# A nanobody against an IclR-type helix-turn-helix protein

Let us begin with an arginine. It sits on a helix of our target, an HTH iclR-type domain-containing protein from Psychrobacter, and the CDR3 loop of our starting nanobody surrounds it with hydrogen bonds. Nothing here is measured: both the structures and the outcomes come from computational prediction.

Target sequence: MMNGPIEKIFRIMRLINSSNQPLNPREIADKTDMNIRTVQRLALHLTEEGLIDFGNRSNGYEFMKKGLKV

Starting nanobody: QVQLVESGGGLVQAGGSLRLSCAVSGRTSDIFAMGWFRQAPGKEREFVATIFWKGNITLYADSVKGRFTISRDTAKNMVFLQMNSLKIEDTALYYCAVNREDSFGLADEEEGYDYWGQGTQVTVSS

Predicted structure:
Amino acid sequence: MMNGPIEKIFRIMRLINSSNQPLNPREIADKTDMNIRTVQRLALHLTEEGLIDFGNRSNGYEFMKKGLKV
Amino acid sequence: QVQLVESGGGLVQAGGSLRLSCAVSGRTSDIFAMGWFRQAPGKEREFVATIFWKGNITLYADSVKGRFTISRDTAKNMVFLQMNSLKIEDTALYYCAVNREDSFGLADEEEGYDYWGQGTQVTVSS
């Protein structure tokens, strides 16, 4: 793989920002073909940086584009 | 590799508060998240709260949202569960647990946790 963490970050951000629904870590991993721990680490970091939103729902946790109404 | 010691349990009246502590020792560089779980008599162990080891992101079970707060002291390698507005239904053995970096389980799933404390009993009376 020529492109490492930076490419993975952009792939996750592109997926989340193009989605009109929140995505859980397993959905993101499946859609990006990434290891689920990598997805969690990068998505949590993006959340901490204020680039995506995080939701704590009754059946787990999810990531979503900024300002998405649920 | 990681050792967990819970404390702070006890008997409390409904509506009261308790603060649980979990001292974490050993190889803490492998920790992805720390969780609190509980097991009431005759029931399966259930998720209560999780804090990701880096950052300030937390998760709560619906049954405790707004009443319980998980927090940590990174300098002391301690995790806390502040339990307010306690109900009889909160009576259970409370466990602190570690979700490791190499786990396949999610931070709100019991199967994601490999290391567990001995548990501390919380009993809520009417």

Numbering runs sequentially along each chain, with no antibody scheme, which makes that arginine Arg37. Elsewhere on the target, Leu44, Phe54 and Tyr61 offer a largely hydrophobic surface to CDR2, while Arg26 and Arg41 add positive charge. Each trial mutates the working design, the best nanobody so far, and its mutations are dropped unless I say we keep them.

Trial 1. We evaluate Phe52 to Tyr and Ile57 to Lys. This binder is predicted to bind far more weakly than the working design. Both original CDR2 residues rest against the target's Leu44, so the mutations may push a hydroxyl and a charge into a nonpolar seam. The variant has no reliable pose to confirm that.

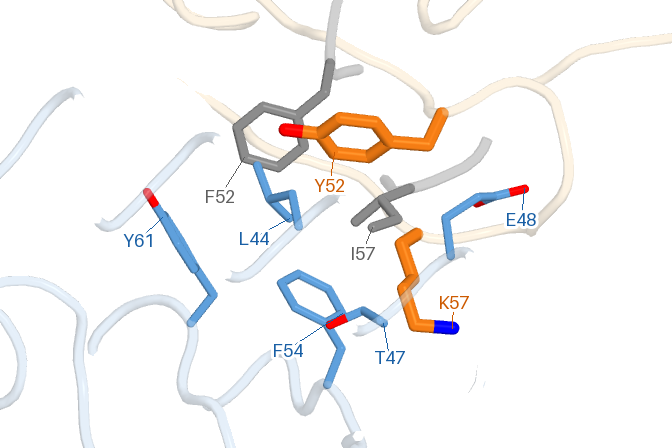
Ile57 to Lys and Phe52 to Tyr, with old side chains in gray, new ones in orange, and target Leu44, Thr47, Glu48, Phe54 and Tyr61 in blue. Here and below, any dashes link polar atoms that lie close in one sampled model; the text follows the consensus of the predictions, so the two can differ.

Trial 2. With Ile57 to Val and Ser103 to Ile, computed affinity declines sharply. The binder's Ile57 lies against target Leu44, Thr47, Glu48 and Phe54, and its Ser103 backbone bonds to target Arg37. The new contacts are uncertain, but valine may underfill the first site while isoleucine crowds the loop.

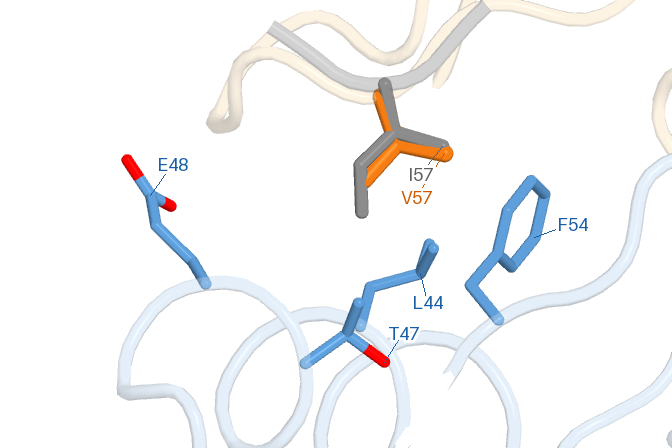
Ile57 to Val, beside target Leu44, Thr47, Glu48 and Phe54.

Trial 3. The variant with Phe32 to Ser and Glu109 to Asp is expected to show much weaker binding. In CDR1, Phe32 covers target Arg37, Gln40, Arg41 and Leu44, while in CDR3, Glu109 forms a salt bridge with target Arg26. No dependable pose emerges; both replacements may simply be too short.

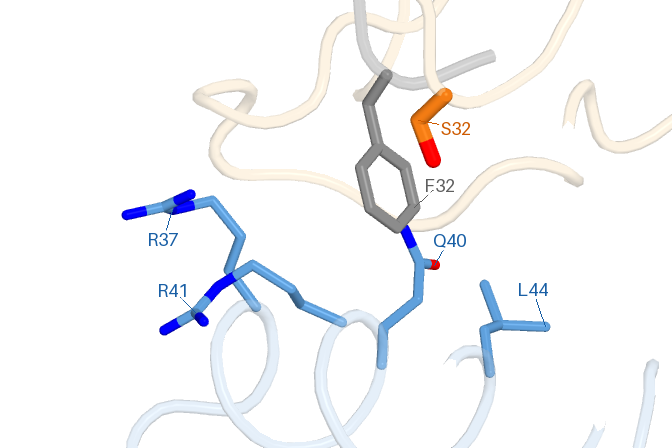
Phe32 to Ser, with target Arg37, Gln40, Arg41 and Leu44.

Trial 4. The modelled affinity conferred by Phe32 to Leu, Arg100 to Pro and Leu106 to Asp trails far behind that of the working design. The binder's Leu106 nestles among target Pro25, Arg26, Ile36 and Tyr61, where burying a carboxylate is probably costly. Losing the ring or constraining CDR3 with proline could also hurt, and the variant's placement is unresolved.

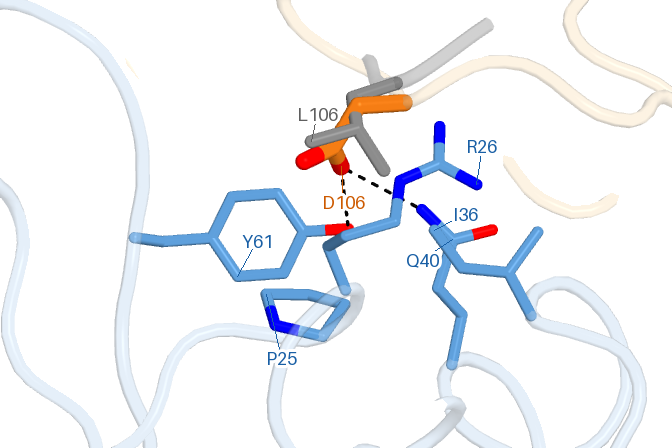
Leu106 to Asp, among target Pro25, Arg26, Ile36, Gln40 and Tyr61.

Trial 5. We try Phe32 to Val and Phe52 to Leu, and predicted binding is far weaker. Both original rings touch target Leu44. Their replacements are still hydrophobic, which suggests that size and shape matter too, though we have no trustworthy pose to inspect.

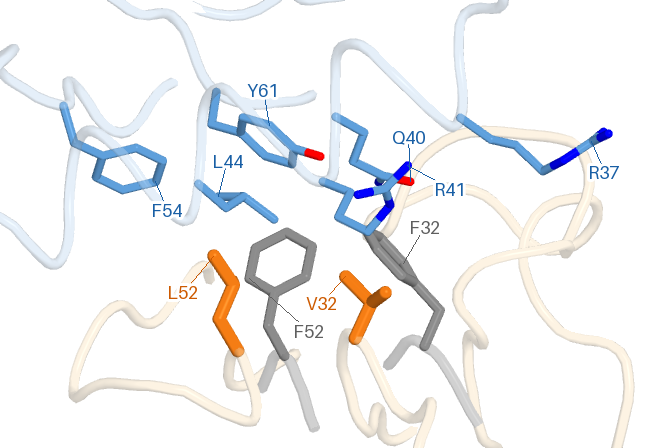
Phe32 to Val and Phe52 to Leu, with target Arg37, Arg41, Leu44 and Tyr61.

Trial 6. With Lys54 to Ser, Arg100 to Glu and Ser103 to Asp, affinity declines in silico. The binder's Lys54 only grazes target Glu48, and its Arg100 and Ser103 hold target Arg37 through their backbones. Acids near an arginine sound attractive, but they might disturb that loop. Their contacts remain undetermined.

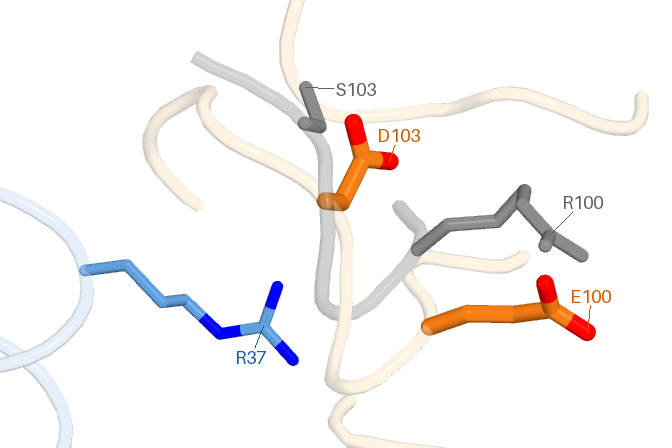
Ser103 to Asp and Arg100 to Glu, around target Arg37.

Trial 7. The variant carrying Phe32 to Tyr, Leu59 to Lys and Gly105 to Arg is expected to bind much more weakly, and cannot be placed with confidence. Lysine brings charge to where the leucine meets target Phe54, Asn56 and Tyr61. The glycine's backbone bonds to target Arg37, so an arginine there could bring both crowding and repulsion.

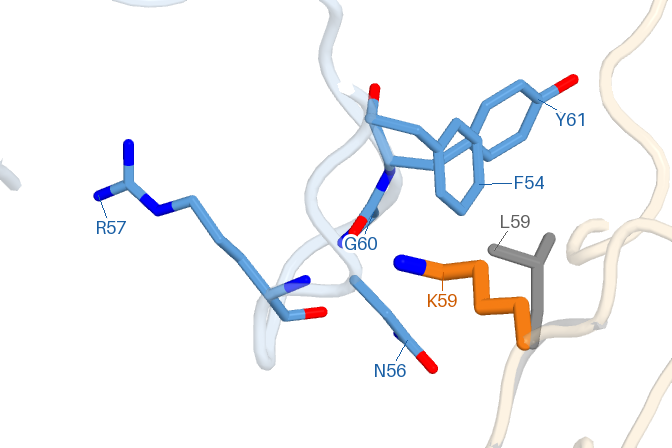
Leu59 to Lys, with the variant laid onto the earlier design's pose, near target Phe54, Asn56 and Tyr61.

Trial 8. The computed affinity conferred by Phe32 to Trp and Leu59 to Phe trails that of the working design. Both original side chains already fit against the target, the first along the Arg37 helix and the second by Tyr61. Larger rings may lack room, although the new arrangement is unclear.

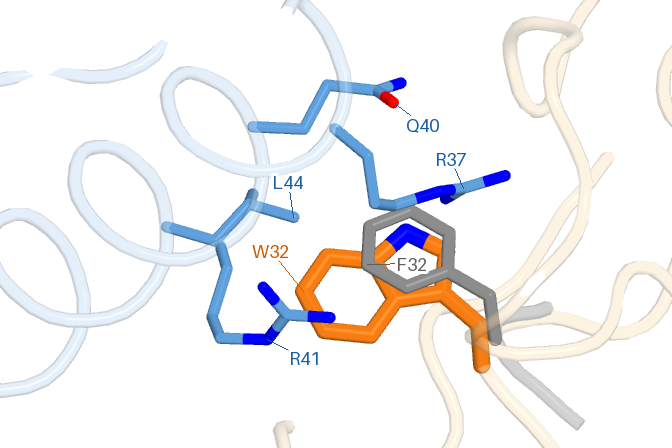
Phe32 to Trp, with target Arg37, Gln40, Arg41 and Leu44.

Trial 9. We evaluate Trp53 to Leu, Lys54 to Ile and Phe104 to Tyr. This binder is predicted to bind far more strongly, and we keep all three. Where the lysine merely brushes target Glu48, the isoleucine settles against target Arg41, Leu44 and His45. Neither of the other new residues makes a steady contact, and binder Gly105 loses its bond to target Arg37. Extra packing, with less positive charge near target Arg41, is a plausible explanation, but no mutation is tested alone.

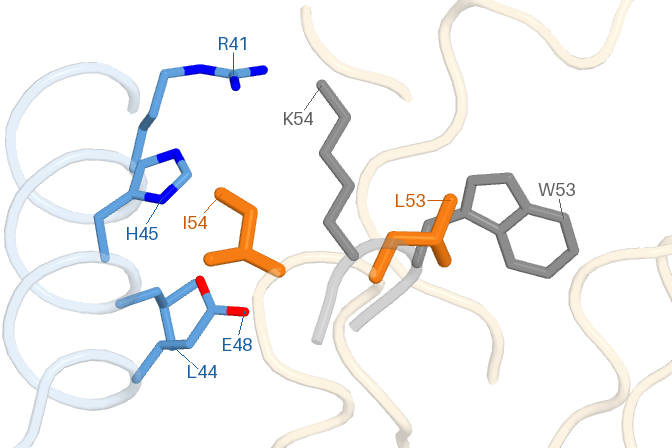
Lys54 to Ile and Trp53 to Leu, with target Arg41, Leu44, His45 and Glu48.

Trial 10. With Phe52 to Met and Leu106 to Phe, modelled affinity falls steeply relative to our new working design. The binder's Phe52 now spans target Leu44, Phe54 and Tyr61, and its Leu106 meets that same tyrosine. Without a credible pose, I can only suggest that methionine is too flexible for one site and phenylalanine too bulky for the other.

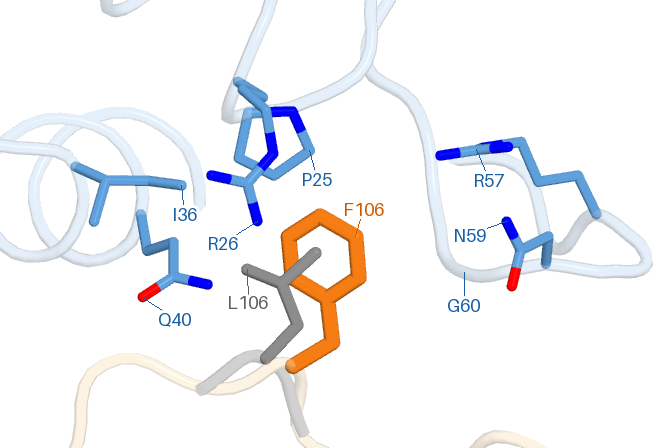
Leu106 to Phe, near target Pro25, Arg26, Ile36 and Gln40.

Trial 11. The variant with Phe32 to Tyr, Phe52 to Tyr and Ser103 to Asp is expected to show far weaker binding. The rings on target Leu44 gain hydroxyls that may find no partners, and the loop around target Arg37 gains a charge. The resulting contacts are uncertain.

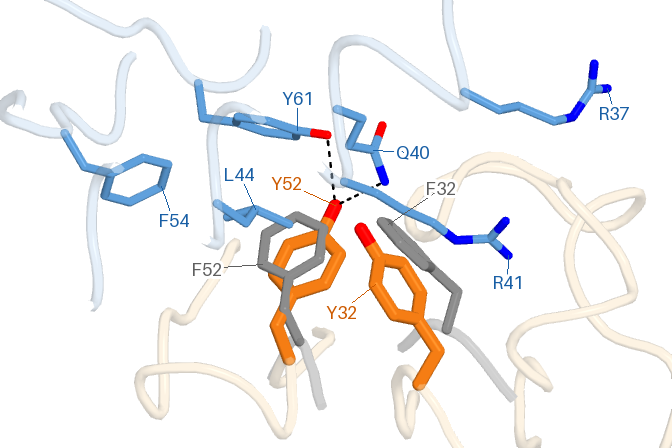
Phe32 to Tyr and Phe52 to Tyr, with target Arg37, Arg41, Leu44, Phe54 and Tyr61.

Trial 12. The predicted affinity conferred by Ala33 to Gly, Ile54 to Ser and Glu101 to Asp lies far below that of the working design. Serine trades the isoleucine's packing for a hydrogen bond to target Glu48. Aspartate retains the backbone bond to target Arg37 but loses the salt bridge to Arg41, while binder position 33 has no steady contact either way. New contacts from CDR3 to target Gln40 apparently cannot compensate.

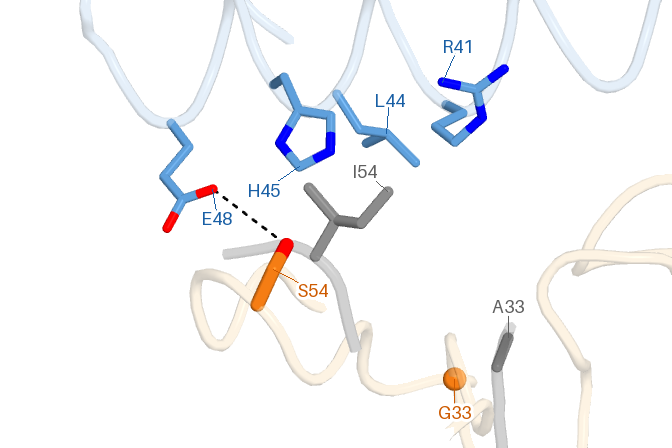
Ile54 to Ser and Ala33 to Gly, with target Arg41, Leu44, His45 and Glu48.

Trial 13. We try Ile54 to Ser, Asn99 to Trp and Arg100 to Gln, and computed binding is much weaker. Serine makes the same trade again. Tryptophan leans on target Gln40, but binder positions 99 and 100 both give up their hydrogen bonds to target Arg37, and the salt bridge to target Arg41 disappears. The grip on this helix seems to loosen throughout.

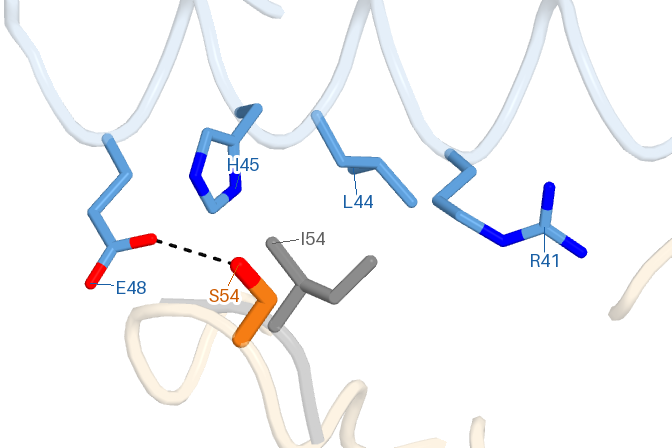
Ile54 to Ser, beside target Arg41, Leu44, His45 and Glu48.

Trial 14. With Met34 to Ile and Asn99 to Asp, affinity improves in silico, and we keep both. Aspartate is nearly the same shape as asparagine, yet it turns the hydrogen bond with target Arg37 into a salt bridge. The binder's Gly105 also gains backbone bonds to target Arg37 and Gln40. Charge pairing is an appealing explanation, though binder Ile34, which has no steady target contact, could help indirectly.

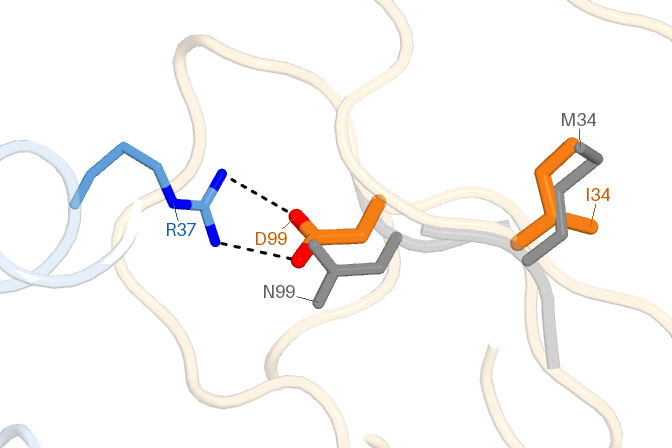
Asn99 to Asp and Met34 to Ile, with target Arg37.

Trial 15. The variant with Thr58 to Asp and Ala107 to Gly is expected to bind far more weakly than the updated working design. Alanine both touches target Tyr61 and bonds to it through the backbone; glycine does neither, perhaps because it slackens the loop. The binder's Leu106 picks up backbone bonds, seemingly too little in return. Its position 58 stays marginal to the interface, though the added charge could matter.

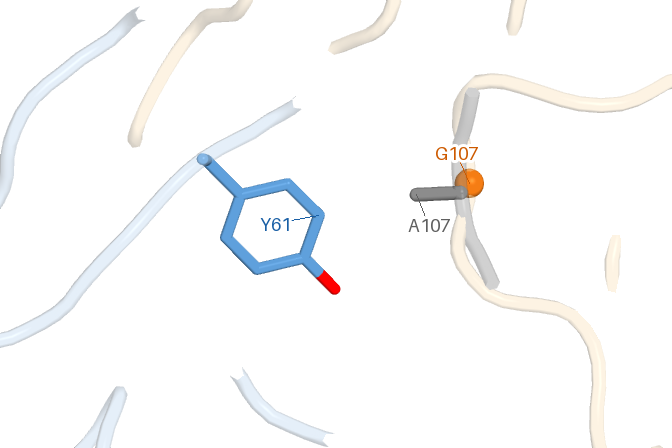
Ala107 to Gly, beside target Tyr61.

Trial 16. The modelled affinity conferred by Ile34 to Met, Tyr104 to Phe and Glu110 to Ala trails that of the working design. The ring at binder position 104 shifts from target Asn35 to Ile36, and the other two positions have no steady target contact before or after. These contacts do not explain the decline.

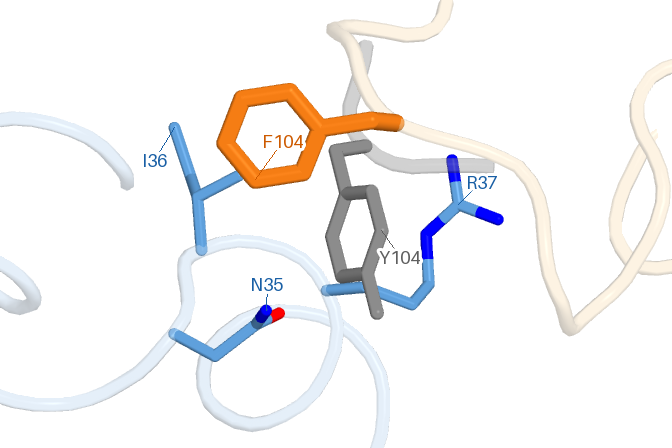
Tyr104 to Phe, with target Asn35, Ile36 and Arg37.

Trial 17. We evaluate Leu59 to Asn, Ser103 to Gly and Ala107 to Pro. This binder is predicted to bind far more weakly. Asparagine meets target Phe54 in place of Asn56 and Tyr61, and glycine loses the backbone bond to target Arg37. Proline still touches target Tyr61, but without the alanine's hydrogen bond. Any of these losses could contribute.

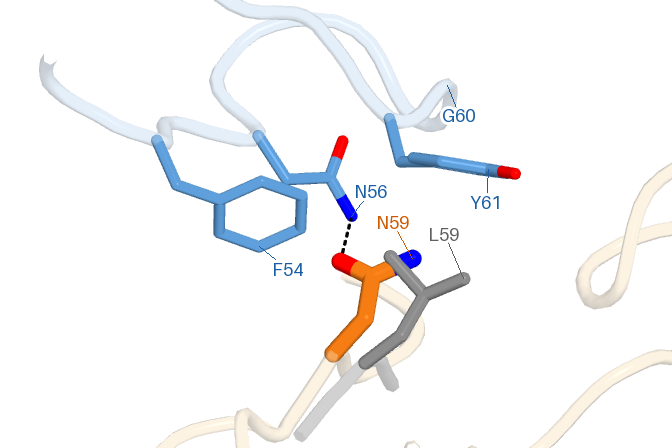
Leu59 to Asn, with target Phe54, Asn56, Gly60 and Tyr61.

Trial 18. With Leu59 to Pro, Arg100 to Tyr and Gly105 to Val, computed affinity drops sharply. Proline loses the leucine's contact with target Tyr61, tyrosine forfeits the backbone bond to target Arg37, and valine bonds to that arginine but no longer to target Gln40. The binder's Lys65 and Ala107 also lose hydrogen bonds, suggesting that the disturbance spreads.

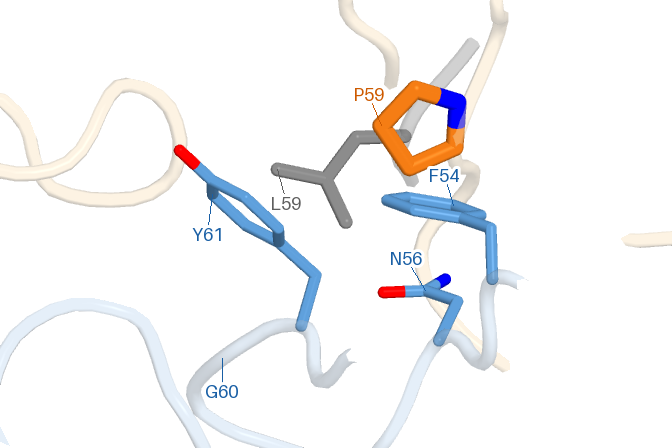
Leu59 to Pro, with target Phe54, Asn56, Gly60 and Tyr61.

Trial 19. The variant with Ile54 to Phe and Arg100 to Trp is expected to show much weaker binding. The new phenylalanine stays on target Leu44 and His45 but exchanges Arg41 for Glu48. Tryptophan scarcely reaches target Arg37, and the backbone bond is gone. Added bulk may spoil the fit at either site.

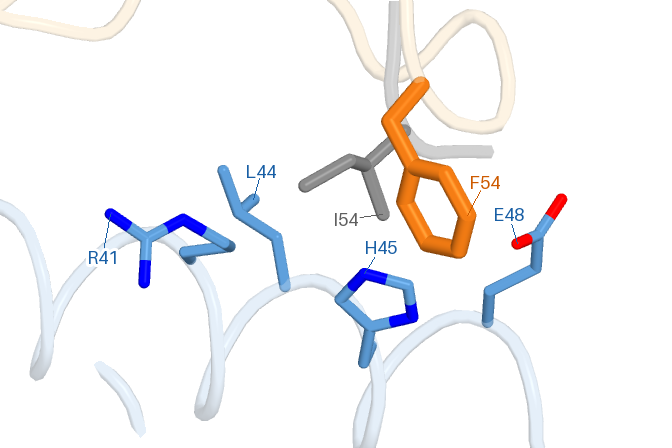
Ile54 to Phe, with target Arg41, Leu44, His45 and Glu48.

That leaves the design from trial 14 as our best overall. It carries Met34 to Ile, Trp53 to Leu, Lys54 to Ile, Asn99 to Asp and Phe104 to Tyr. Its interface is modelled with confidence, and it is predicted to bind far more strongly than the start.

Final nanobody: QVQLVESGGGLVQAGGSLRLSCAVSGRTSDIFAIGWFRQAPGKEREFVATIFLIGNITLYADSVKGRFTISRDTAKNMVFLQMNSLKIEDTALYYCAVDREDSYGLADEEEGYDYWGQGTQVTVSS

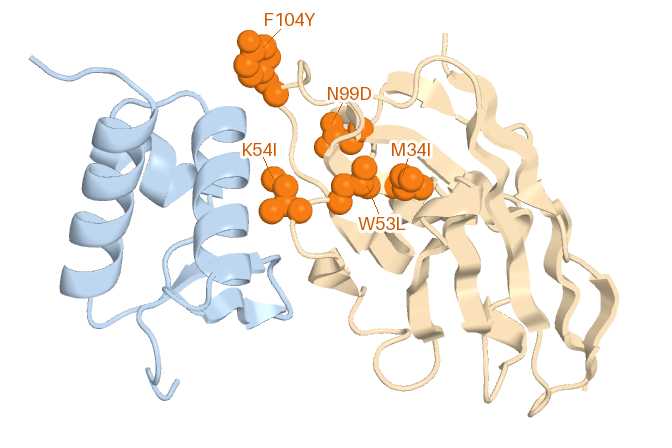
The whole final complex, with the target in pale blue, the binder in pale orange, and side chains that differ from the start as orange spheres.

So what does this target want? Remembering that the mutations always come in groups, we can say the predictions favor closely fitted hydrophobic side chains: the binder's Phe32, Phe52, Ile54 and Ile57 around target Leu44, and its Leu59, Leu106 and Ala107 against target Tyr61. They favor well-placed acids, with binder Asp99 facing target Arg37 and binder Glu109 facing target Arg26. They also favor a CDR3 that offers its backbone to target Arg37 at binder positions 100, 103 and 105.

They disfavor combinations that put charged or polar groups into the hydrophobic contacts, resize the side chains that already fit, or load CDR3 with large rings at positions 99 and 100. Nor does adding acids near the target's arginine guarantee a gain. The favored design pairs with that charge directly and preserves the loop around it.